# Mutating a minibinder against an Rrf2 family transcriptional regulator

The target, an Rrf2 family transcriptional regulator or one domain of it: MKFTKATNYALHTMLMLVTDSSVKPIGVQQLAEAQQVSPTYLSKILTRLVKAGMIESVSGANGGYRLSRNKDDITFLDIIHAIEGTNSLFECDFVHGSECLIQAVMREAEEKMESHLKNTKLVDLAQKQAQI

The starting 93-residue minibinder: DKEIERVAEKIMKKFGLKVTPSEKKLIIDLADLVKQGVKDDQSEESIVELAFDLIEDWAKAQGMSKKQLEKLKKNLYEVILDIIRIFQEIKNQ

The two are predicted to dock like this:
Amino acid sequence: MKFTKATNYALHTMLMLVTDSSVKPIGVQQLAEAQQVSPTYLSKILTRLVKAGMIESVSGANGGYRLSRNKDDITFLDIIHAIEGTNSLFECDFVHGSECLIQAVMREAEEKMESHLKNTKLVDLAQKQAQI
Amino acid sequence: DKEIERVAEKIMKKFGLKVTPSEKKLIIDLADLVKQGVKDDQSEESIVELAFDLIEDWAKAQGMSKKQLEKLKKNLYEVILDIIRIFQEIKNQ
């Protein structure tokens, strides 16, 4: 799974939203300024998070973004999939059935990484940040 | 951002088009999005995909049909590529 800076912006946005004690939406201008990223660029990344059901877009002058009601179930893997998709990091161009040993090694490593990220909940990270 | 506006103006001049204020804003927003993608070393395909998302949202706000949207994307593809090239050149200076 290749991680781009788009994923980094998404993860930091989600952290900002989960650590915000206010129930009010946070505007794209504020989220973008905190990350020193184009608001136009960030807005398209946030749309992917909305489509994935992780955040809600609230229209109007006091609008913005906030976490969805299922926030306690959101994992790092969910966020990464919403931005990068679910395609495997390693694909062998020629597969000799079950005999591609290199593909098997890389697939096992990827599965271990994905298992860790699937078990890493966003809210748990927010709790650790509050203890620092 | 002065650089984004300068690139947008260069692009509008290159294509020789009189543009409405809404169309001018679209070109500026495209330049802004592309600048960020180039800064982040995103692939051309990734930048184009996000640029098309921006164009689709703009077209929906204009009330465009599906046929009008596809024609717009086709016409703006070269514009997006030129903006990418310009920002890549700026970054490499």

The site comprised target residues K5, A6, Y9, T40, Y41, K44, I45, R48 and I83, all in helices, plus V37 and S38 in a loop. The binder faced it with helices 2 and 3. All structures and binding outcomes here were predicted by computer, and none was measured. Each mutant was made from the best design up to that point, called the current lead, and compared with it.

## L33->E and L50->I

Binder L33, in helix 2, packed against target K44, and binder L50, in helix 3, rested on target Y41. With both mutated, predicted affinity was greatly diminished. No reliable binding pose emerged. Adding a charge at one hydrophobic contact or reshaping the other could have been responsible.

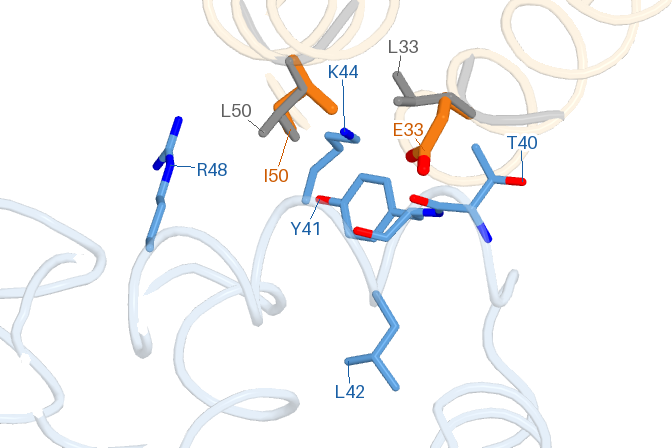
L33->E and L50->I overlaid on the earlier pose near target T40, Y41, K44 and R48, with old side chains gray, new ones orange and target residues blue. Each close-up shows one of several predicted models, with close polar atoms joined by dashes; some don't hold up in repeat predictions, and the text doesn't count them.

## F15->Y and E49->D

Binder F15, in helix 1, had no steady target contact, while E49, in helix 3, formed a salt bridge with target R48. After these mutations, the binder showed a gain in predicted affinity and became the current lead. Y15 made no steady contact either, and the shorter D49 kept the bridge. These contacts did not explain the gain, and neither mutation could be credited alone.

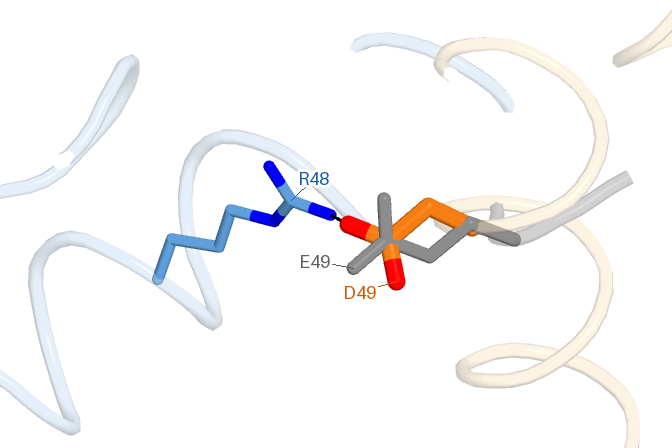
E49->D beside target R48.

## D40->Y

In the current lead, helix 2 residue D40 packed against target K5 and Y9, forming a salt bridge with the first and a hydrogen bond with the second. Tyrosine brought a large regression in predicted binding. The mutant could not be placed reliably, perhaps because a bulky, neutral ring could not replace a compact carboxylate.

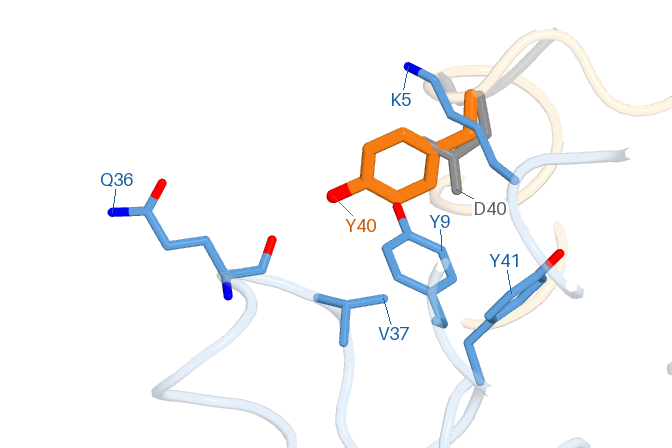
D40->Y overlaid on the earlier pose near target K5, Y9 and Y41.

## L33->Y

Binder L33 now lay against target Y41. With tyrosine in its place, modelled engagement of the target waned sharply. The pose was uncertain. Both tyrosine and the earlier glutamate were more polar than leucine, so a modest aliphatic side chain may have suited this spot better.

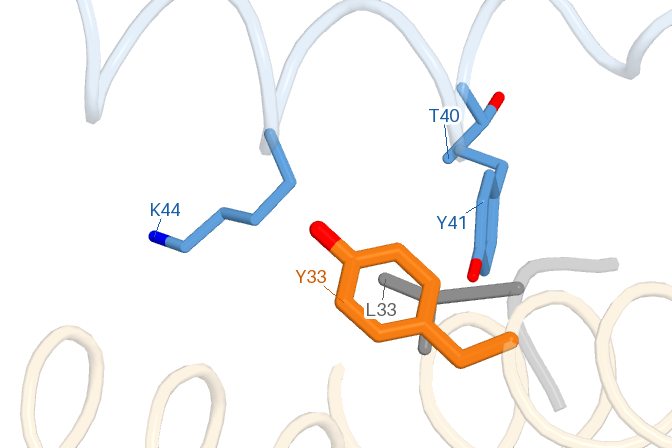
L33->Y near target T40, Y41 and K44.

## Q42->M

Binder Q42, in the loop between helices 2 and 3, only grazed target T4, K5, A6 and Y41. The methionine mutant was predicted to be strongly affinity-reducing. It had no dependable pose, but the loss suggested that even this light contact preferred a polar group.

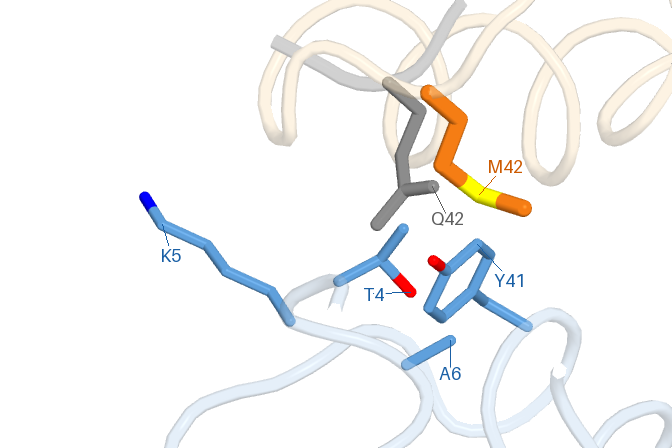
Q42->M near target T4, K5, A6 and Y41.

## D32->S

Binder D32, in helix 2, hydrogen-bonded to target S38 and T40 and also packed against T40. The serine mutant's predicted affinity sank far below the current lead's. No convincing complex was modelled. Serine, shorter and uncharged, probably could not engage both target residues as the carboxylate had.

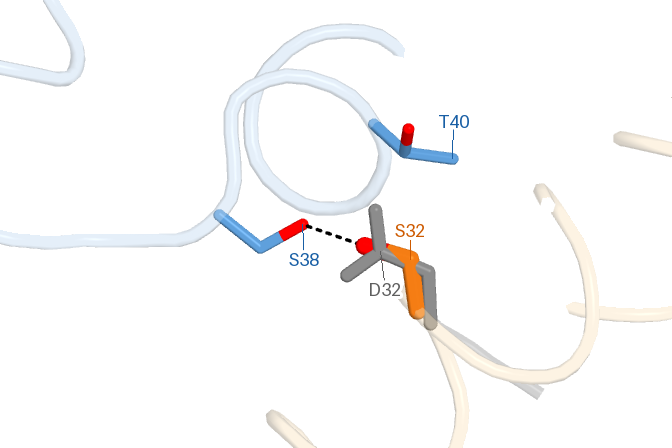
D32->S beside target S38 and T40.

## K39->N

Binder K39, in helix 2, just brushed the target's Q36. Predicted affinity was diminished with asparagine, and the pose became uncertain. So faint a contact explained little, although asparagine's weaker preference for helices may have mattered.

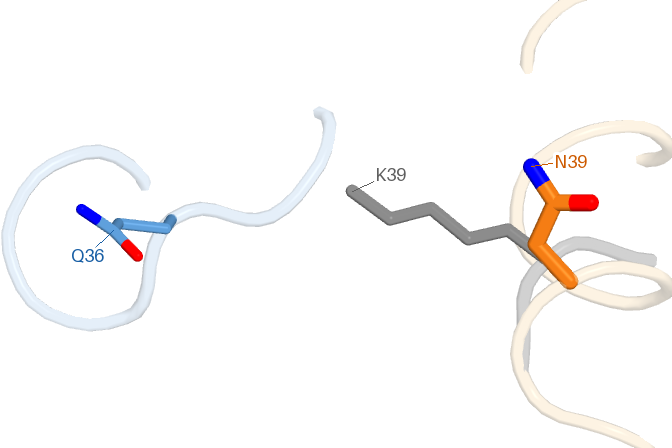
K39->N near the target's Q36.

## D40->K and L54->Y

Binder D40 held target K5 and Y9, while L54, in helix 3, packed against target K44. After both mutations, the binder showed a large loss in predicted affinity and no settled pose. Lysine at position 40 would be expected to repel target K5, but the bulkier Y54 could also have contributed.

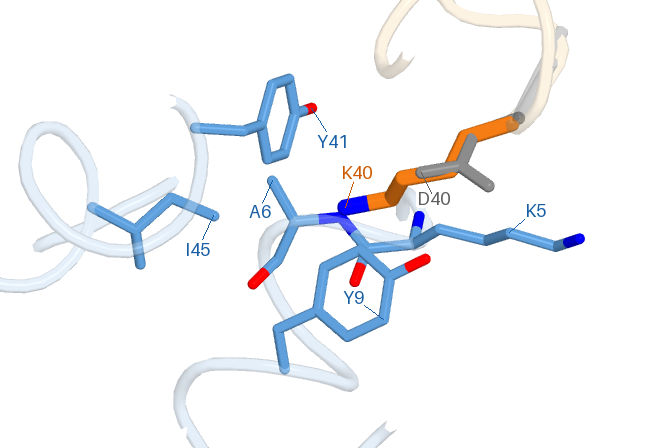
D40->K overlaid on the earlier pose near target K5, Y9 and Y41.

## Q42->D

The loop residue Q42 still made only glancing contact with target T4, K5, A6 and Y41. Aspartate gave a large improvement in predicted binding, and this mutant became the current lead. D42 hydrogen-bonded to target Y41, and binder L50 gained packing against target I45. A short, charged acceptor apparently secured a bond that neither glutamine nor methionine supplied.

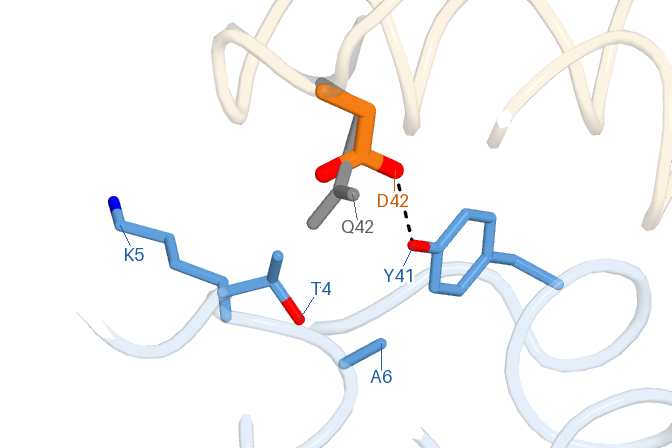
Q42->D near target T4, K5, A6 and Y41.

## S46->F

Binder S46, in helix 3, made no steady contact with the target. With phenylalanine there, modelled engagement intensified, and the mutation was carried into the current lead. F46 packed against target A6, I45 and R48, while binder D32 lost its packing against T40 but kept its hydrogen bonds. The ring probably covered nonpolar surface beyond serine's reach.

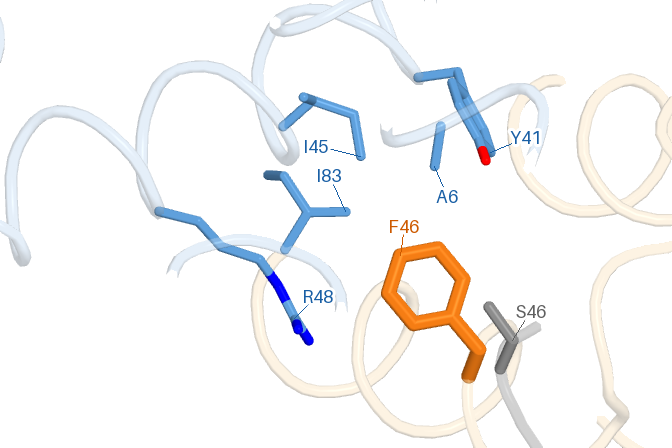
S46->F among target A6, Y41, I45, R48 and I83.

## L50->I and D57->P

By now binder L50 packed against target Y41, K44, I45 and R48, and D57, also in helix 3, formed a salt bridge with K44. The double mutant was predicted to be strongly affinity-reducing. I50 reached only Y41 and K44, and P57 lost the bridge, although binder D29 gained contact with target T40. Reduced packing, the missing charge and proline's tendency to distort helices were all plausible causes.

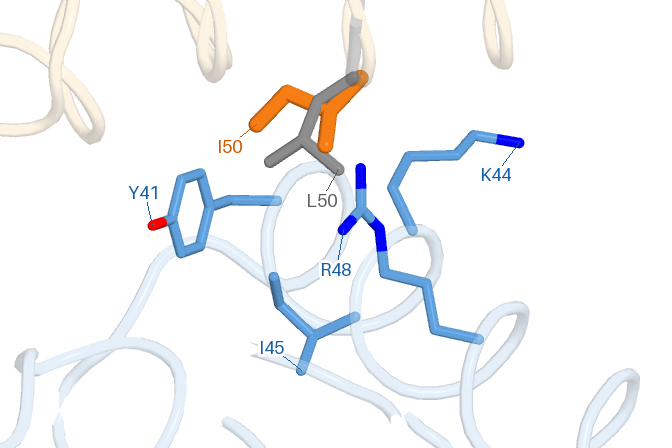
L50->I beside target Y41, K44, I45 and R48.

## F46->H

Binder F46 lay against target A6, I45 and R48. The histidine mutant's predicted affinity fell below the current lead's. H46 traded that packing for a hydrogen bond to target Y41. Binder D32 regained packing on T40 and D49 regained a bridge to R48 that had lapsed, but D40 lost its bridge to K5 and L50 its contact with K44. Hydrophobic coverage seemed more valuable here than another polar bond.

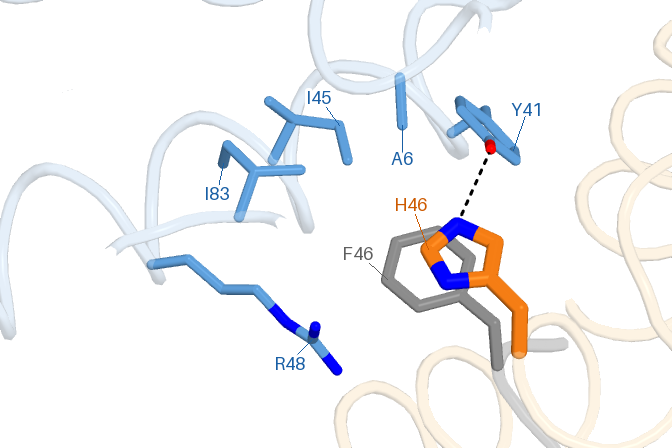
F46->H among target A6, Y41, I45, R48 and I83.

## D42->R and D53->K

Binder D42 hydrogen-bonded to target Y41, and D53, in helix 3, lightly touched target K44 and R48. With both charges reversed, predicted affinity was greatly diminished, and no trustworthy pose remained. Repulsion from the target's basic residues or loss of the bond to Y41 may have been responsible, though the two mutations could not be separated.

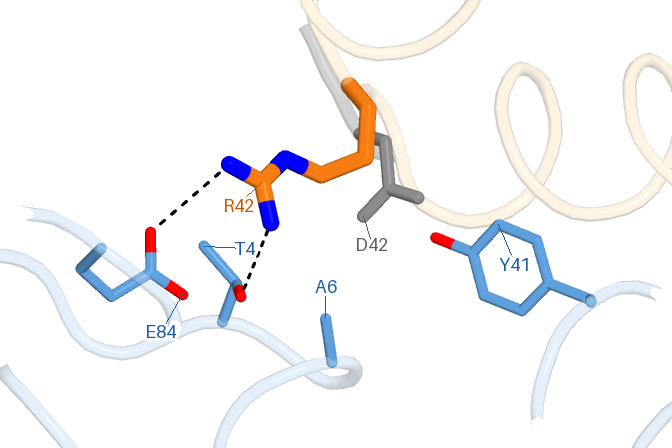
D42->R near target T4, A6, Y41 and E84.

## D40->E

Binder D40 paired with target K5 and hydrogen-bonded to Y9. After it was lengthened to glutamate, the binder showed a large loss in predicted affinity. E40 nevertheless kept both interactions and added packing against target Y41. Binder L33, D42 and D49 also gained contacts, but binder Q36 lost its hydrogen bond to target Y9. The extra methylene may have disturbed this polar network, so the same charge was not enough.

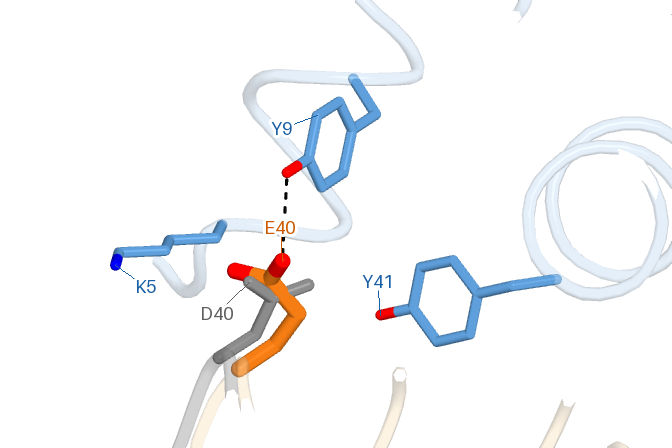
D40->E beside target K5, Y9 and Y41.

## D42->F

Binder D42 linked the loop to target Y41 through a hydrogen bond. Phenylalanine brought a large regression in predicted binding. F42 packed against target T4, K5, A6, Y41 and I45, and binder Q36 and D40 formed new hydrogen bonds. However, the original bond to Y41 disappeared, as did those from binder D32 to target S38 and T40 and from binder Q36 to Y9. The ring probably shifted helix 2 at a cost its packing could not repay.

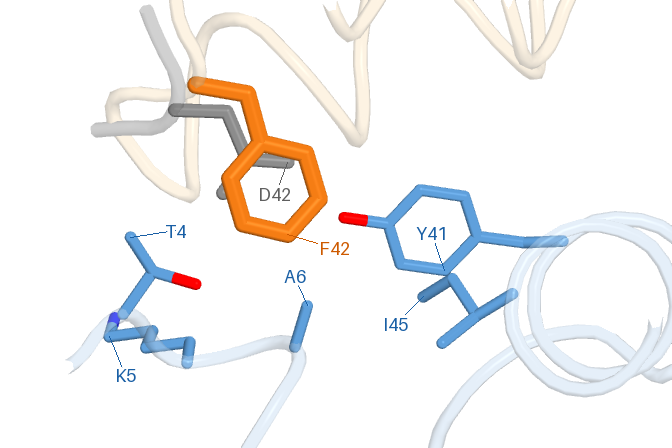
D42->F among target T4, K5, A6, Y41 and I45.

## L50->P

Binder L50 sat against target Y41, K44, I45 and R48. With proline there, modelled engagement waned steeply, leaving no credible pose. Proline lacks leucine's reach and a backbone NH, so it probably compromised both the packing and helix 3.

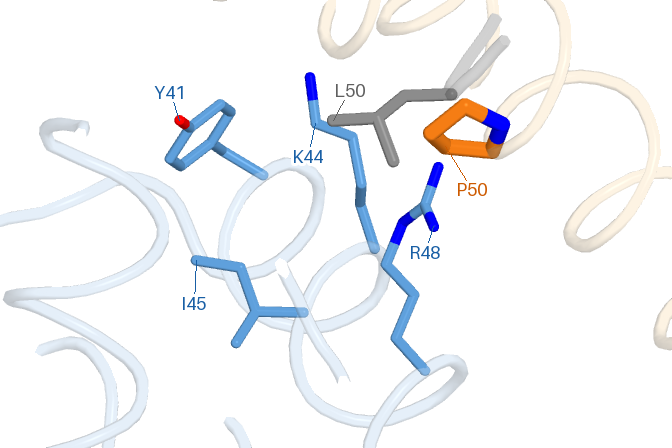
L50->P near target Y41, K44, I45 and R48.

## R6->M

Binder R6, in helix 1, had no steady target contact. The methionine mutant was predicted to be about affinity-neutral, and the current lead was kept. M6 made no steady contact either, consistent with a position away from the interface, although binder D32 regained packing against target T40.

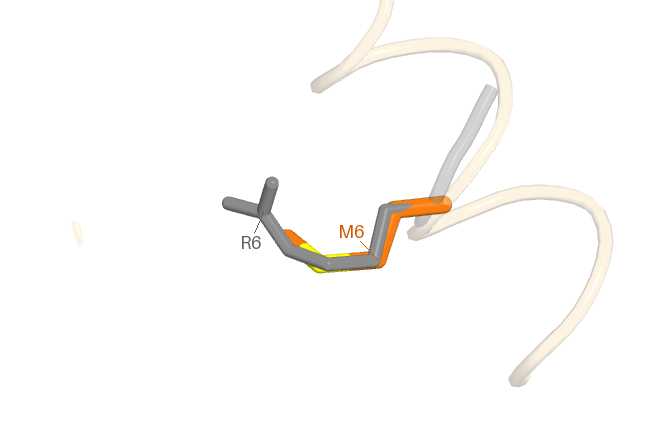
R6->M, with no target residue close enough to be drawn.

## The resulting design

The best design overall carried F15->Y, E49->D, Q42->D and S46->F: DKEIERVAEKIMKKYGLKVTPSEKKLIIDLADLVKQGVKDDDSEEFIVDLAFDLIEDWAKAQGMSKKQLEKLKKNLYEVILDIIRIFQEIKNQ

Its interface was modelled with confidence, and its predicted binding was far better than that of the starting design.

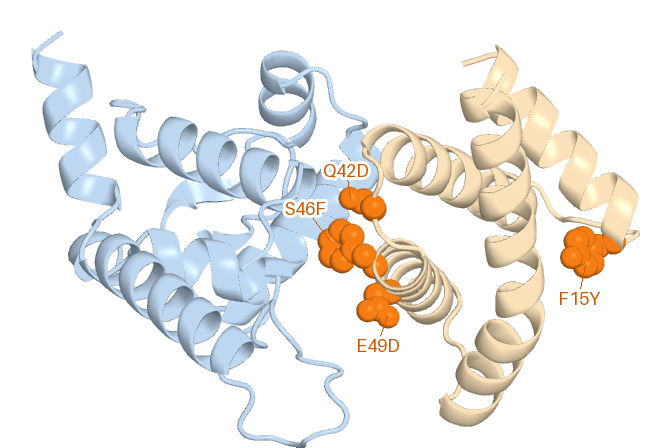
The final complex, with the target pale blue, the binder pale orange and the mutated side chains as orange spheres.

## What this target wants from a binder

The predictions favor short acidic side chains at three binder positions: D32 for target S38 and T40, D40 for K5 and Y9, and D42 for Y41. Between them, binder Q36 hydrogen-bonded to target Y9 and the backbone of S38 while packing against V37, S38 and Y41, although it was never mutated.

Beside this polar network, the predictions favor hydrophobic packing: binder L33 on target Y41, F46 on A6, I45 and R48, and L50 across Y41, K44, I45 and R48. Binder L54 and D57 met target K44 with packing and a salt bridge, respectively, but neither was tested alone.

The predictions disfavor longer or uncharged replacements for the three aspartates, tyrosine at 33, asparagine at 39, histidine at 46 and proline in helix 3. Added positive charge facing this basic site also looked unfavorable, though it was tried only in double mutants. Extra contacts did not ensure better predicted binding, particularly when they came at the expense of established hydrogen bonds.